# An antibody Fv against a bacterial DUF433 domain-containing protein

The surface that the antibody covered on this bacterial DUF433 domain-containing protein was mostly helical. Hydrophobic side chains gathered beside a short loop, while a neighboring stretch of helix presented a mixture of acidic and basic groups.

Target: MSTKVAHPYITSKEDIGGGKPVIVGTRTRVANIVAYYRLGFSPEELAREFPHLTLSQIHDALSYYYEHQRDIDKEIDENSEENIKKLIQK

Starting Fv: VH: QVQLQESGPGLVKPSQTLSLTCSFSGFSLTGLFAGYGWIRQPSGKGLEWLAHINVLGRSFYNPSLKSRLTISKDTSKNQVSLKITSVTAADTAVYFCARILIVGGRVDSWGQGTLVTVSS VL: DIQMTQSTSSLSASVGDRVTITCRASQSNYNYWNWYQQKPGKAVKLLIYWSDELESGVPSRFSGSGSGTDYTLTISSLQQEDFATYFCQQNEPMFITFGQGTKLEIK

The two are predicted to dock like this:
């Protein structure tokens, strides 16, 4: 039986982030991290934009993204105006 | 229903700089989360992405052409411009302005294209 | 540096035929593809995105499929207006790469 260690910092719970993937112990959605990434932010820049997250958590979100690209891309696409407004307003 | 309109010189001499401008208009919810850029097609050939610039002003360039390309955006005029330095006959092509959705990397709107010929 | 290969540059078919156009990527790091249609003198149109989703207004005779490095565009019953050049493009976060194109001609 294989050990499950794929994404230790990612969880999906109904009462957090509307059931979408988030960083464990936070309300930060993987989709929000990925939206910044797709706009050209490096992992180091992501750590500055999400100062409550570690680089390990950020890289785990990016790893999760490459295994769940369609679902995450759909989430970003469906909320694109809201997501980009948050980016611009900082 | 984004509208894209290319403007270019038509004819450019070798070694000169080719300048292109794209004007865009229209409202779309995805327009705030899109990039604008350029794709070209030499006669009888395939499509070649050149560059795009996103809503935050970050630019992305085709690595094989990066040293000759400059993309810029004028948000007050809703325009995106591309310059290609040191042109040769290989730069003769139809140039398309394009809207690129950041997520999914897809081009959902294309201009009609403008022909640029590099000739003496 | 993903390279996209459409091994067939030209394909002849008749109205009513089922047509399949194939695209292969040099790597399988990205899981889905986009397809475009180009007619002479016309703006290029997006047909399929995320490998199998139809863009709004695209007839249902168009479909996309595939996985890993191999992807196909299928036209289930070819119509006169479908004679065009078709390009694949793999989804990549930072760069955009197209296949060489497959020209679909009337037999």
């Amino acid at each position: 039986m294989s050990t499950k260690v794929a994404h230790p910092y990612i969880t999906s719970k109904e009462d957090i982030g509307g059931g979408k993937p988030v960083i464990v112990g936070t309300r930060t959605r993987v989709a929000n991290i990925v939206a910044y990434y797709r706009l050209g932010f490096s992992p180091e820049e992501l750590a500055r934009e999400f100062p409550h997250l570690t680089l390990s958590q950020i890289h785990d979100a990016l790893s999760y993204y490459y295994e769940h690209q369609r679902d995450i891309d759909k989430e970003i696409d469906e909320n694109s105006e809201e997501n980009i407004k948050k980016l611009i307003q900082k | 229903q984004v509208q894209l309109q290319e403007s270019g010189p038509g004819l450019v001499k070798p070694s000169q700089t080719l300048s292109l401008t794209c004007s865009f208009s229209g409202f779309s919810l995805t327009g705030l989360f899109a990039g604008y850029g350029w794709i070209r097609q030499p006669s009888g050939k395939g499509l070649e992405w050149l560059a795009h610039i996103n809503v935050l002003g970050r630019s992305f360039y085709n690595p094989s052409l990066k040293s000759r390309l400059t993309i810029s955006k004028d948000t007050s005029k809703n325009q995106v411009s591309l310059k290609i330095t040191s042109v040769t006959a290989a730069d003769t092509a139809v140039y398309f302005c394009a809207r690129i959705l950041i997520v999914g990397g897809r081009v959902d709107s294309w201009g009609q294209g403008t022909l640029v010929t590099v000739s003496s | 540096d993903i390279q996209m290969t459409q091994s067939t540059s030209s394909l002849s078919a008749s109205v009513g035929d089922r047509v399949t156009i194939t695209c292969r990527a040099s790597q399988s790091n990205y899981n889905y593809w986009n397809w475009y249609q180009q007619k002479p003198g016309k703006a290029v149109k997006l047909l399929i995105y995320w490998s199998d989703e139809l863009e709004s207004g695209v007839p249902s005779r168009f479909s996309g499929s595939g996985s890993g490095t191999d992807y196909t565009l299928t036209i289930s019953s070819l119509q006169q207006e479908d004679f065009a050049t078709y390009f694949c493009q793999q989804n990549e976060p930072m760069f955009i790469t197209f296949g060489q194109g497959t020209k679909l001609e009337i037999k």

Every structure and outcome described here came from computation, and nothing was measured. Antibody residues are marked HC (heavy chain) or LC (light chain), and unmarked residues belong to the target. Numbering runs sequentially along each chain rather than by an antibody scheme. Each design was built on the running best, initially the starting Fv, and compared with it.

## HC Phe33His, HC Arg58Met and LC Tyr30Asn

Together, HC Phe33His, HC Arg58Met and LC Tyr30Asn left predicted affinity about the same. The histidine met Ala35 and Leu87 in place of Leu39, Ile76 and Ile84. The methionine stayed against Gly40 and Phe41 without arginine's salt bridge to Glu45, and the asparagine only grazed Tyr66. None of the swaps was kept.

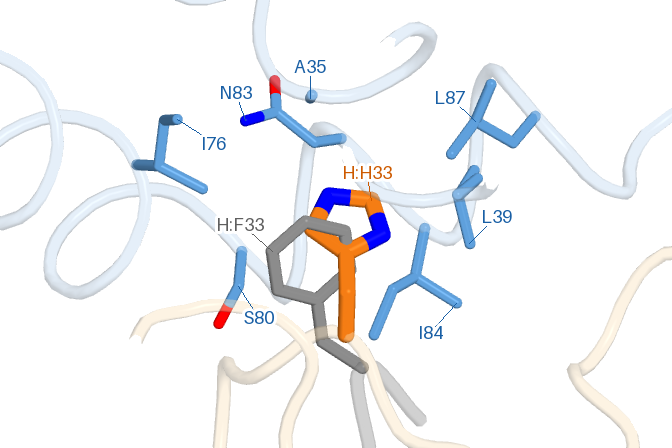
HC Phe33His is shown near Leu39, Ser80 and Ile84, with the old side chain gray, the new one orange and target residues blue. These views use one predicted model apiece and draw its polar contacts as dashes; a bond that most other predictions lack is treated as absent in the text.

## HC Asn54Val, HC Arg58Ser and LC Tyr32Lys

The combination of HC Asn54Val, HC Arg58Ser and LC Tyr32Lys was computed to be unfavorable and was dropped. The HC swaps removed hydrogen bonds to the backbone of Leu39 and Gly40, along with the Glu45 salt bridge. LC Lys32 paired with Asp73, but lost the tyrosine's contact with Arg70 and brought a positive charge close to Arg38.

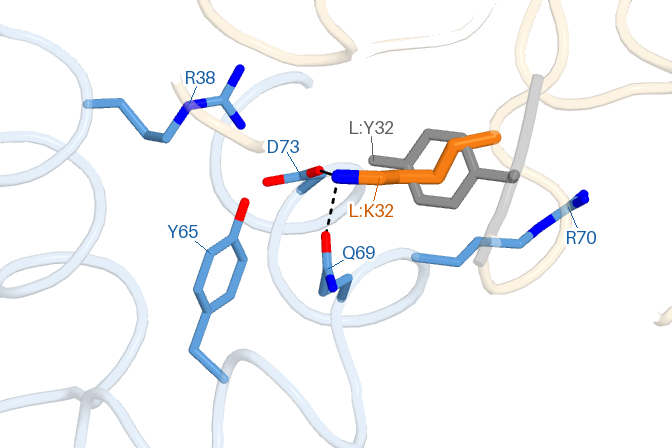
LC Tyr32Lys is shown with Arg38, Gln69, Arg70 and Asp73.

## HC Arg106Pro, LC Asp52Glu and LC Glu92Asp

The predicted effect of HC Arg106Pro, LC Asp52Glu and LC Glu92Asp was neutral. The longer acid at LC 52 preserved the salt bridge to Arg70, and the other two positions had little contact to lose.

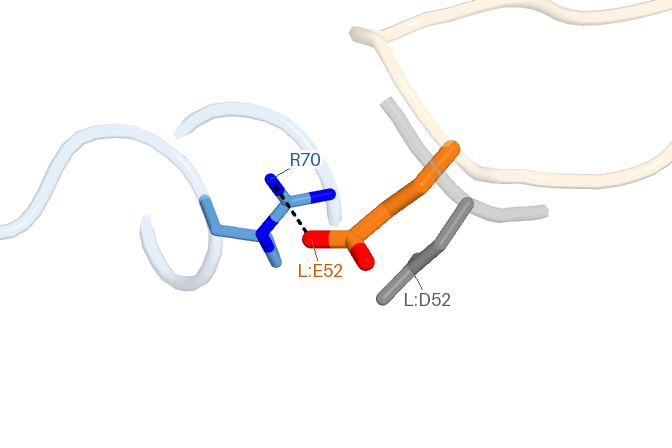
LC Asp52Glu is shown beside Arg70.

## LC Asn91Asp

LC Asn91Asp made no appreciable difference to predicted affinity. The aspartate formed a salt bridge with Arg38, while LC Pro93 and LC Met94 lost contact with Tyr66 and Tyr37. Those losses, or the cost of stripping water from the charges, may have offset the new pair.

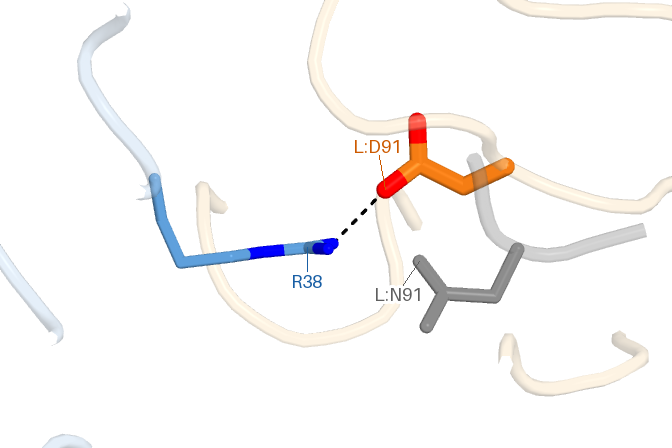
LC Asn91Asp is shown with Arg38, the old binder laid onto the new pose.

## LC Tyr30Leu

The calculation was indifferent to LC Tyr30Leu. Tyrosine had rested against Tyr66, whereas leucine only brushed it and Gln69, suggesting that the original ring contact contributed little.

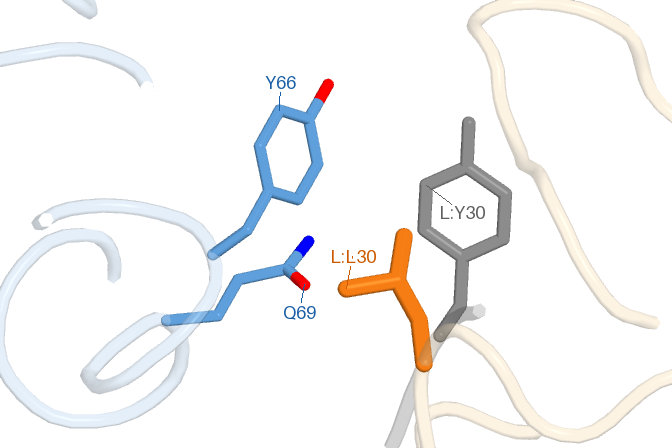
LC Tyr30Leu is shown with Tyr66 and Gln69.

## HC Phe60Arg

With HC Phe60Arg, predicted affinity held steady. The phenyl ring had lain against Gly40 in the target's loop, and arginine made only glancing contact there and at Tyr37. The ring appeared dispensable.

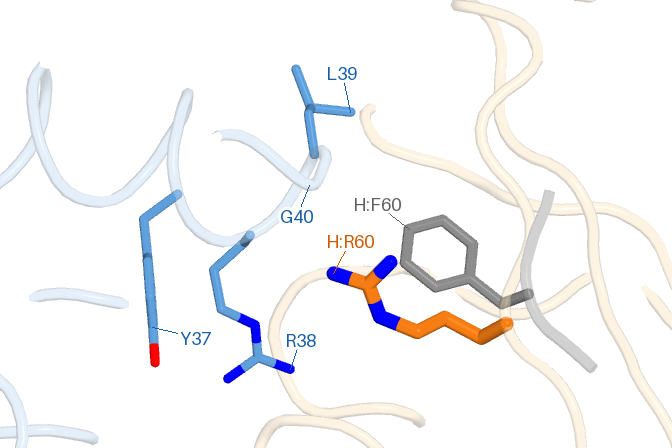
HC Phe60Arg is shown beside the segment from Tyr37 to Gly40.

## HC Phe33Gly

HC Phe33Gly was computed to be neutral. Removing the side chain gave up packing against Leu39, Ile76, Ser80 and Ile84, with nothing in its place. The contacts did not explain why so large a loss was tolerated.

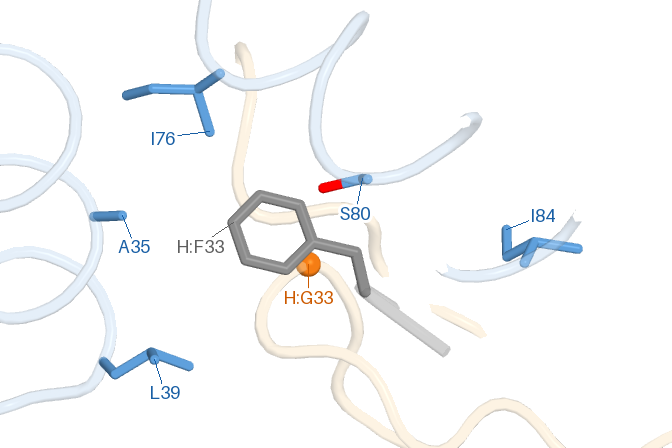
HC Phe33Gly is shown with Leu39, Ile76, Ser80 and Ile84.

## HC Arg58Trp

HC Arg58Trp was neither favored nor disfavored by the calculation. Tryptophan covered Gly40 and Phe41 but lacked the backbone hydrogen bond and the Glu45 salt bridge. As with methionine earlier, a side chain large enough to cover the loop seemed sufficient.

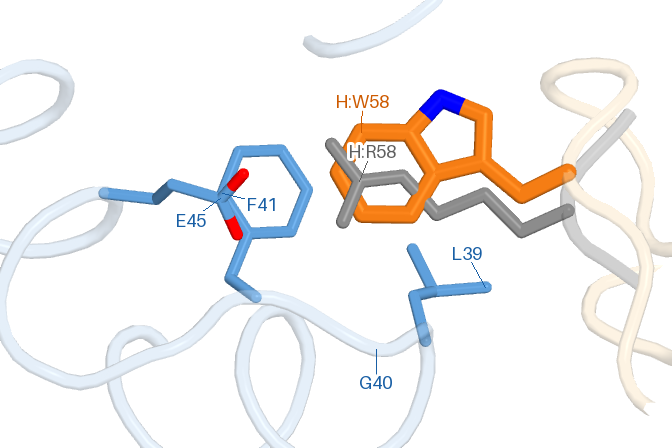
HC Arg58Trp is shown with Gly40, Phe41 and Glu45.

## HC Asn54Val

On its own, HC Asn54Val left predicted affinity essentially unchanged. Valine still touched Leu39, though without a hydrogen bond to its backbone. The earlier unfavorable combination therefore probably owed its result to HC Arg58Ser, LC Tyr32Lys or the swaps acting together. The starting Fv remained the running best.

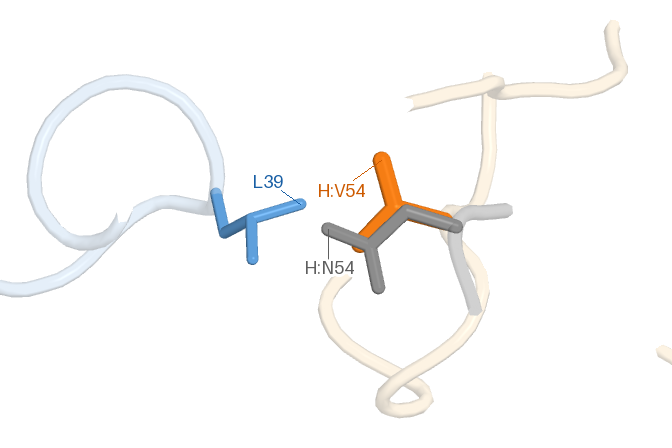
HC Asn54Val is shown beside Leu39.

## HC Val103Thr

Predicted affinity was higher with HC Val103Thr, and this design became the running best. Valine in CDR-H3 had sat against Asp73 and Ile76. Threonine kept those contacts and added a hydrogen bond to Asp77. Exchanging a methyl group for a hydroxyl preserved the branched shape while offering a donor to an acidic surface, the likely source of the gain.

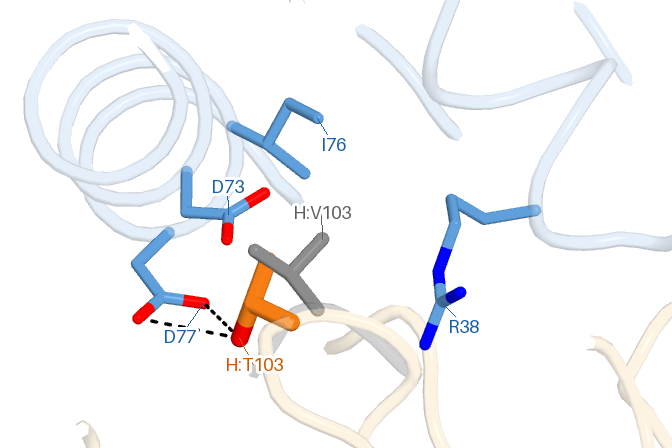
HC Val103Thr is shown with Asp73, Ile76 and Asp77.

## HC Val55Met, HC Ile102Pro and HC Arg106Gly

HC Val55Met, HC Ile102Pro and HC Arg106Gly together gave far lower predicted affinity and were discarded. Beforehand, HC Val55 had touched Ile84, the HC Ile102 backbone had hydrogen-bonded to Arg38, and HC Arg106 had paired with Asp77. The new complex could not be modelled reliably, so its contacts were unknown. A rigid proline and a flexible glycine may have disturbed CDR-H3, but no single swap could be blamed.

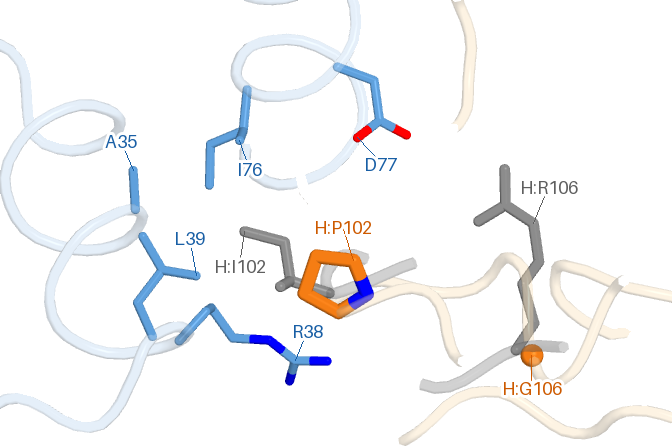
HC Ile102Pro and HC Arg106Gly are shown with Ala35, Arg38 and Asp77.

## HC Thr103Ser

HC Thr103Ser had a neutral predicted effect, so threonine stayed. Serine retained the contacts with Asp73 and Ile76 and the hydrogen bond to Asp77. This supported the inference that the hydroxyl mattered more than the methyl group.

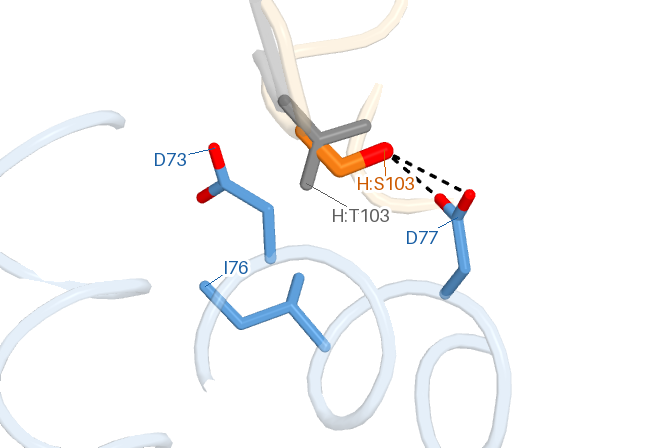
HC Thr103Ser is shown with Asp73, Ile76 and Asp77.

## HC Leu32Ile

HC Leu32Ile was favored by the calculation and carried forward. Leucine in CDR-H1 had only skimmed Ser80 and Ile84 in the running best. Isoleucine settled against Ser80, and the adjacent HC Phe33 gained a backbone hydrogen bond to the same serine. Branching nearer the backbone may have seated the loop better on the helix.

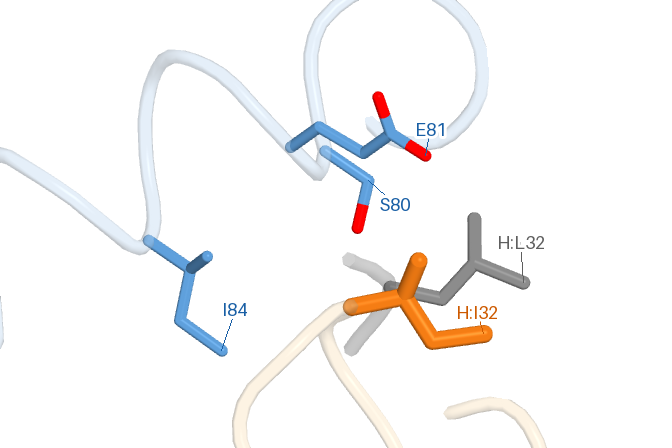
HC Leu32Ile is shown with Ser80, Glu81 and Ile84.

## LC Trp50Gln

The predicted effect of LC Trp50Gln was negative, and tryptophan was retained. It had spread across Arg70, Asp73 and Lys74, with its backbone hydrogen-bonded to Arg70, whereas glutamine scarcely reached the helix. HC Phe33 also lost its bond to Ser80. The broad indole probably suited the hydrocarbon stems of these charged residues.

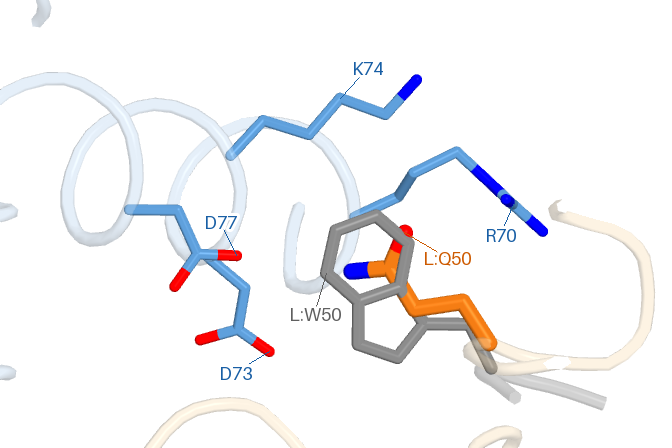
LC Trp50Gln is shown with Arg70, Asp73 and Lys74.

## HC Gly31Lys, HC Asn54Met and LC Tyr30Trp

The design with HC Gly31Lys, HC Asn54Met and LC Tyr30Trp was computed to be favorable and became the running best. Lysine lay against Glu81, which glycine had hardly touched, though no salt bridge formed. Methionine kept contact with Leu39 without asparagine's hydrogen bond. Tryptophan reached Tyr66, which the tyrosine by then no longer touched. Larger side chains may have filled out the interface, but the credit belonged to the set.

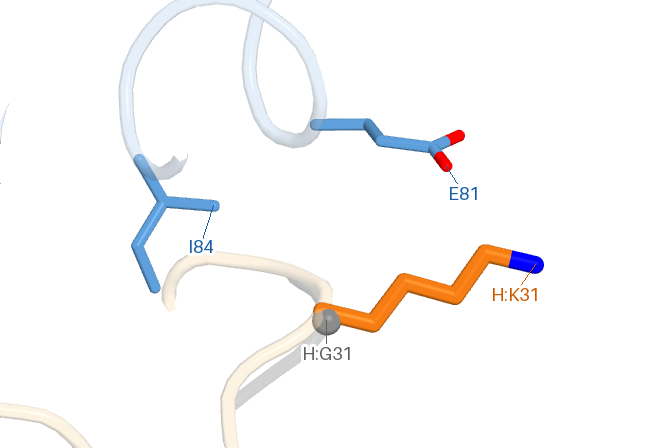
HC Gly31Lys is shown with Glu81 and Ile84.

## LC Trp30Arg

LC Trp30Arg lowered predicted affinity and was not kept. Packing against Tyr66 gave way to hydrogen bonds with the Tyr66 backbone and with Gln69, while CDR-H1 lost contacts at Ser80, Glu81 and Ile88. The new polar bonds apparently did not compensate.

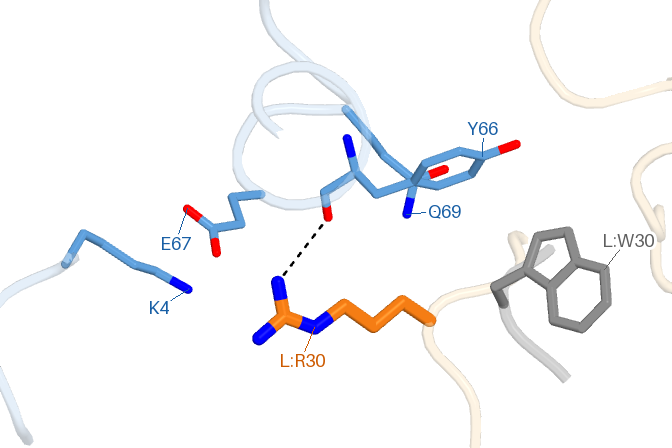
LC Trp30Arg is shown with Lys4, Tyr66, Glu67 and Gln69.

## LC Trp30Lys

LC Trp30Lys was disfavored by the calculation, leaving tryptophan in place. Lysine made a backbone hydrogen bond to Gln69 but lost Tyr66, and HC Lys31 and HC Ile32 parted from Glu81. Since leucine had earlier replaced tyrosine without penalty, these results suggested a benefit specific to tryptophan, a cost of positive charge here, or both.

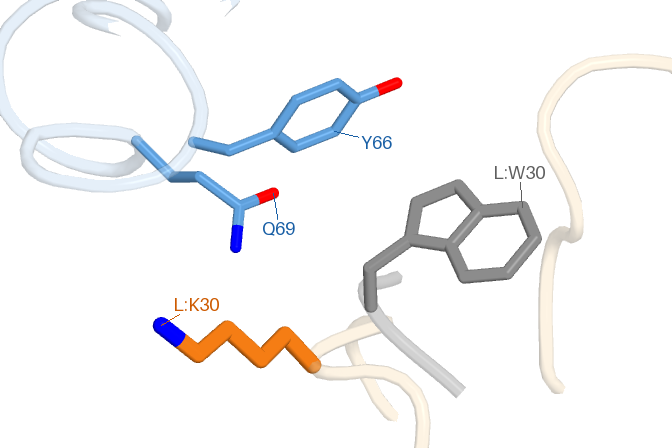
LC Trp30Lys is shown with Tyr66 and Gln69.

## The final design

The best design overall carried HC Gly31Lys, HC Leu32Ile, HC Asn54Met, HC Val103Thr and LC Tyr30Trp. Its predicted affinity was far higher than that of the starting Fv, and its interface was modelled with confidence.

Final Fv: VH: QVQLQESGPGLVKPSQTLSLTCSFSGFSLTKIFAGYGWIRQPSGKGLEWLAHIMVLGRSFYNPSLKSRLTISKDTSKNQVSLKITSVTAADTAVYFCARILITGGRVDSWGQGTLVTVSS VL: DIQMTQSTSSLSASVGDRVTITCRASQSNWNYWNWYQQKPGKAVKLLIYWSDELESGVPSRFSGSGSGTDYTLTISSLQQEDFATYFCQQNEPMFITFGQGTKLEIK

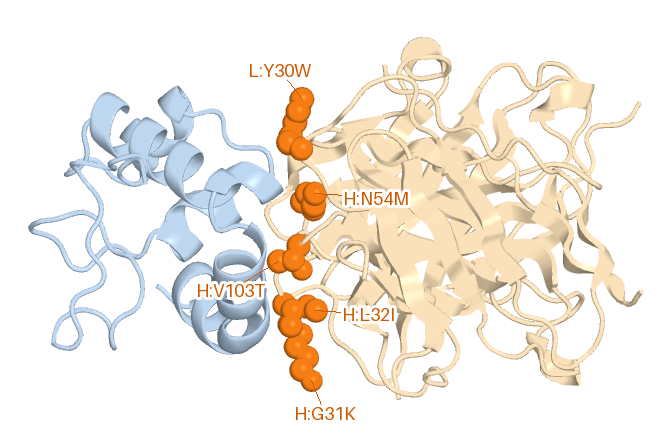
The final complex is shown with the target pale blue, the binder pale orange and the side chains that differ from the start as orange spheres.

## What the target wanted from a binder

The predictions favored a small hydroxyl-bearing side chain at HC 103, facing Asp77, and isoleucine over leucine at HC 32, against Ser80. They also favored tryptophan at LC 50, across Arg70 and Lys74, and at LC 30, against Tyr66.

Around these positions, the modelled interface rested on hydrophobic side chains at HC 54, 56 and 102 near Leu39, a tyrosine at LC 32 bonded to Asp73, and acids at LC 52 and 53 paired with Arg70, although their separate contributions were not established. HC 33, 58 and 60 tolerated substantial changes in the starting Fv, and an extra salt bridge from LC 91 brought no predicted gain.

The calculations argued against basic residues at LC 30 and glutamine at LC 50. Less certainly, because the swaps came in groups, they also argued against lysine at LC 32 near Arg38, a short side chain at HC 58, and proline at HC 102 combined with glycine at HC 106 and methionine at HC 55.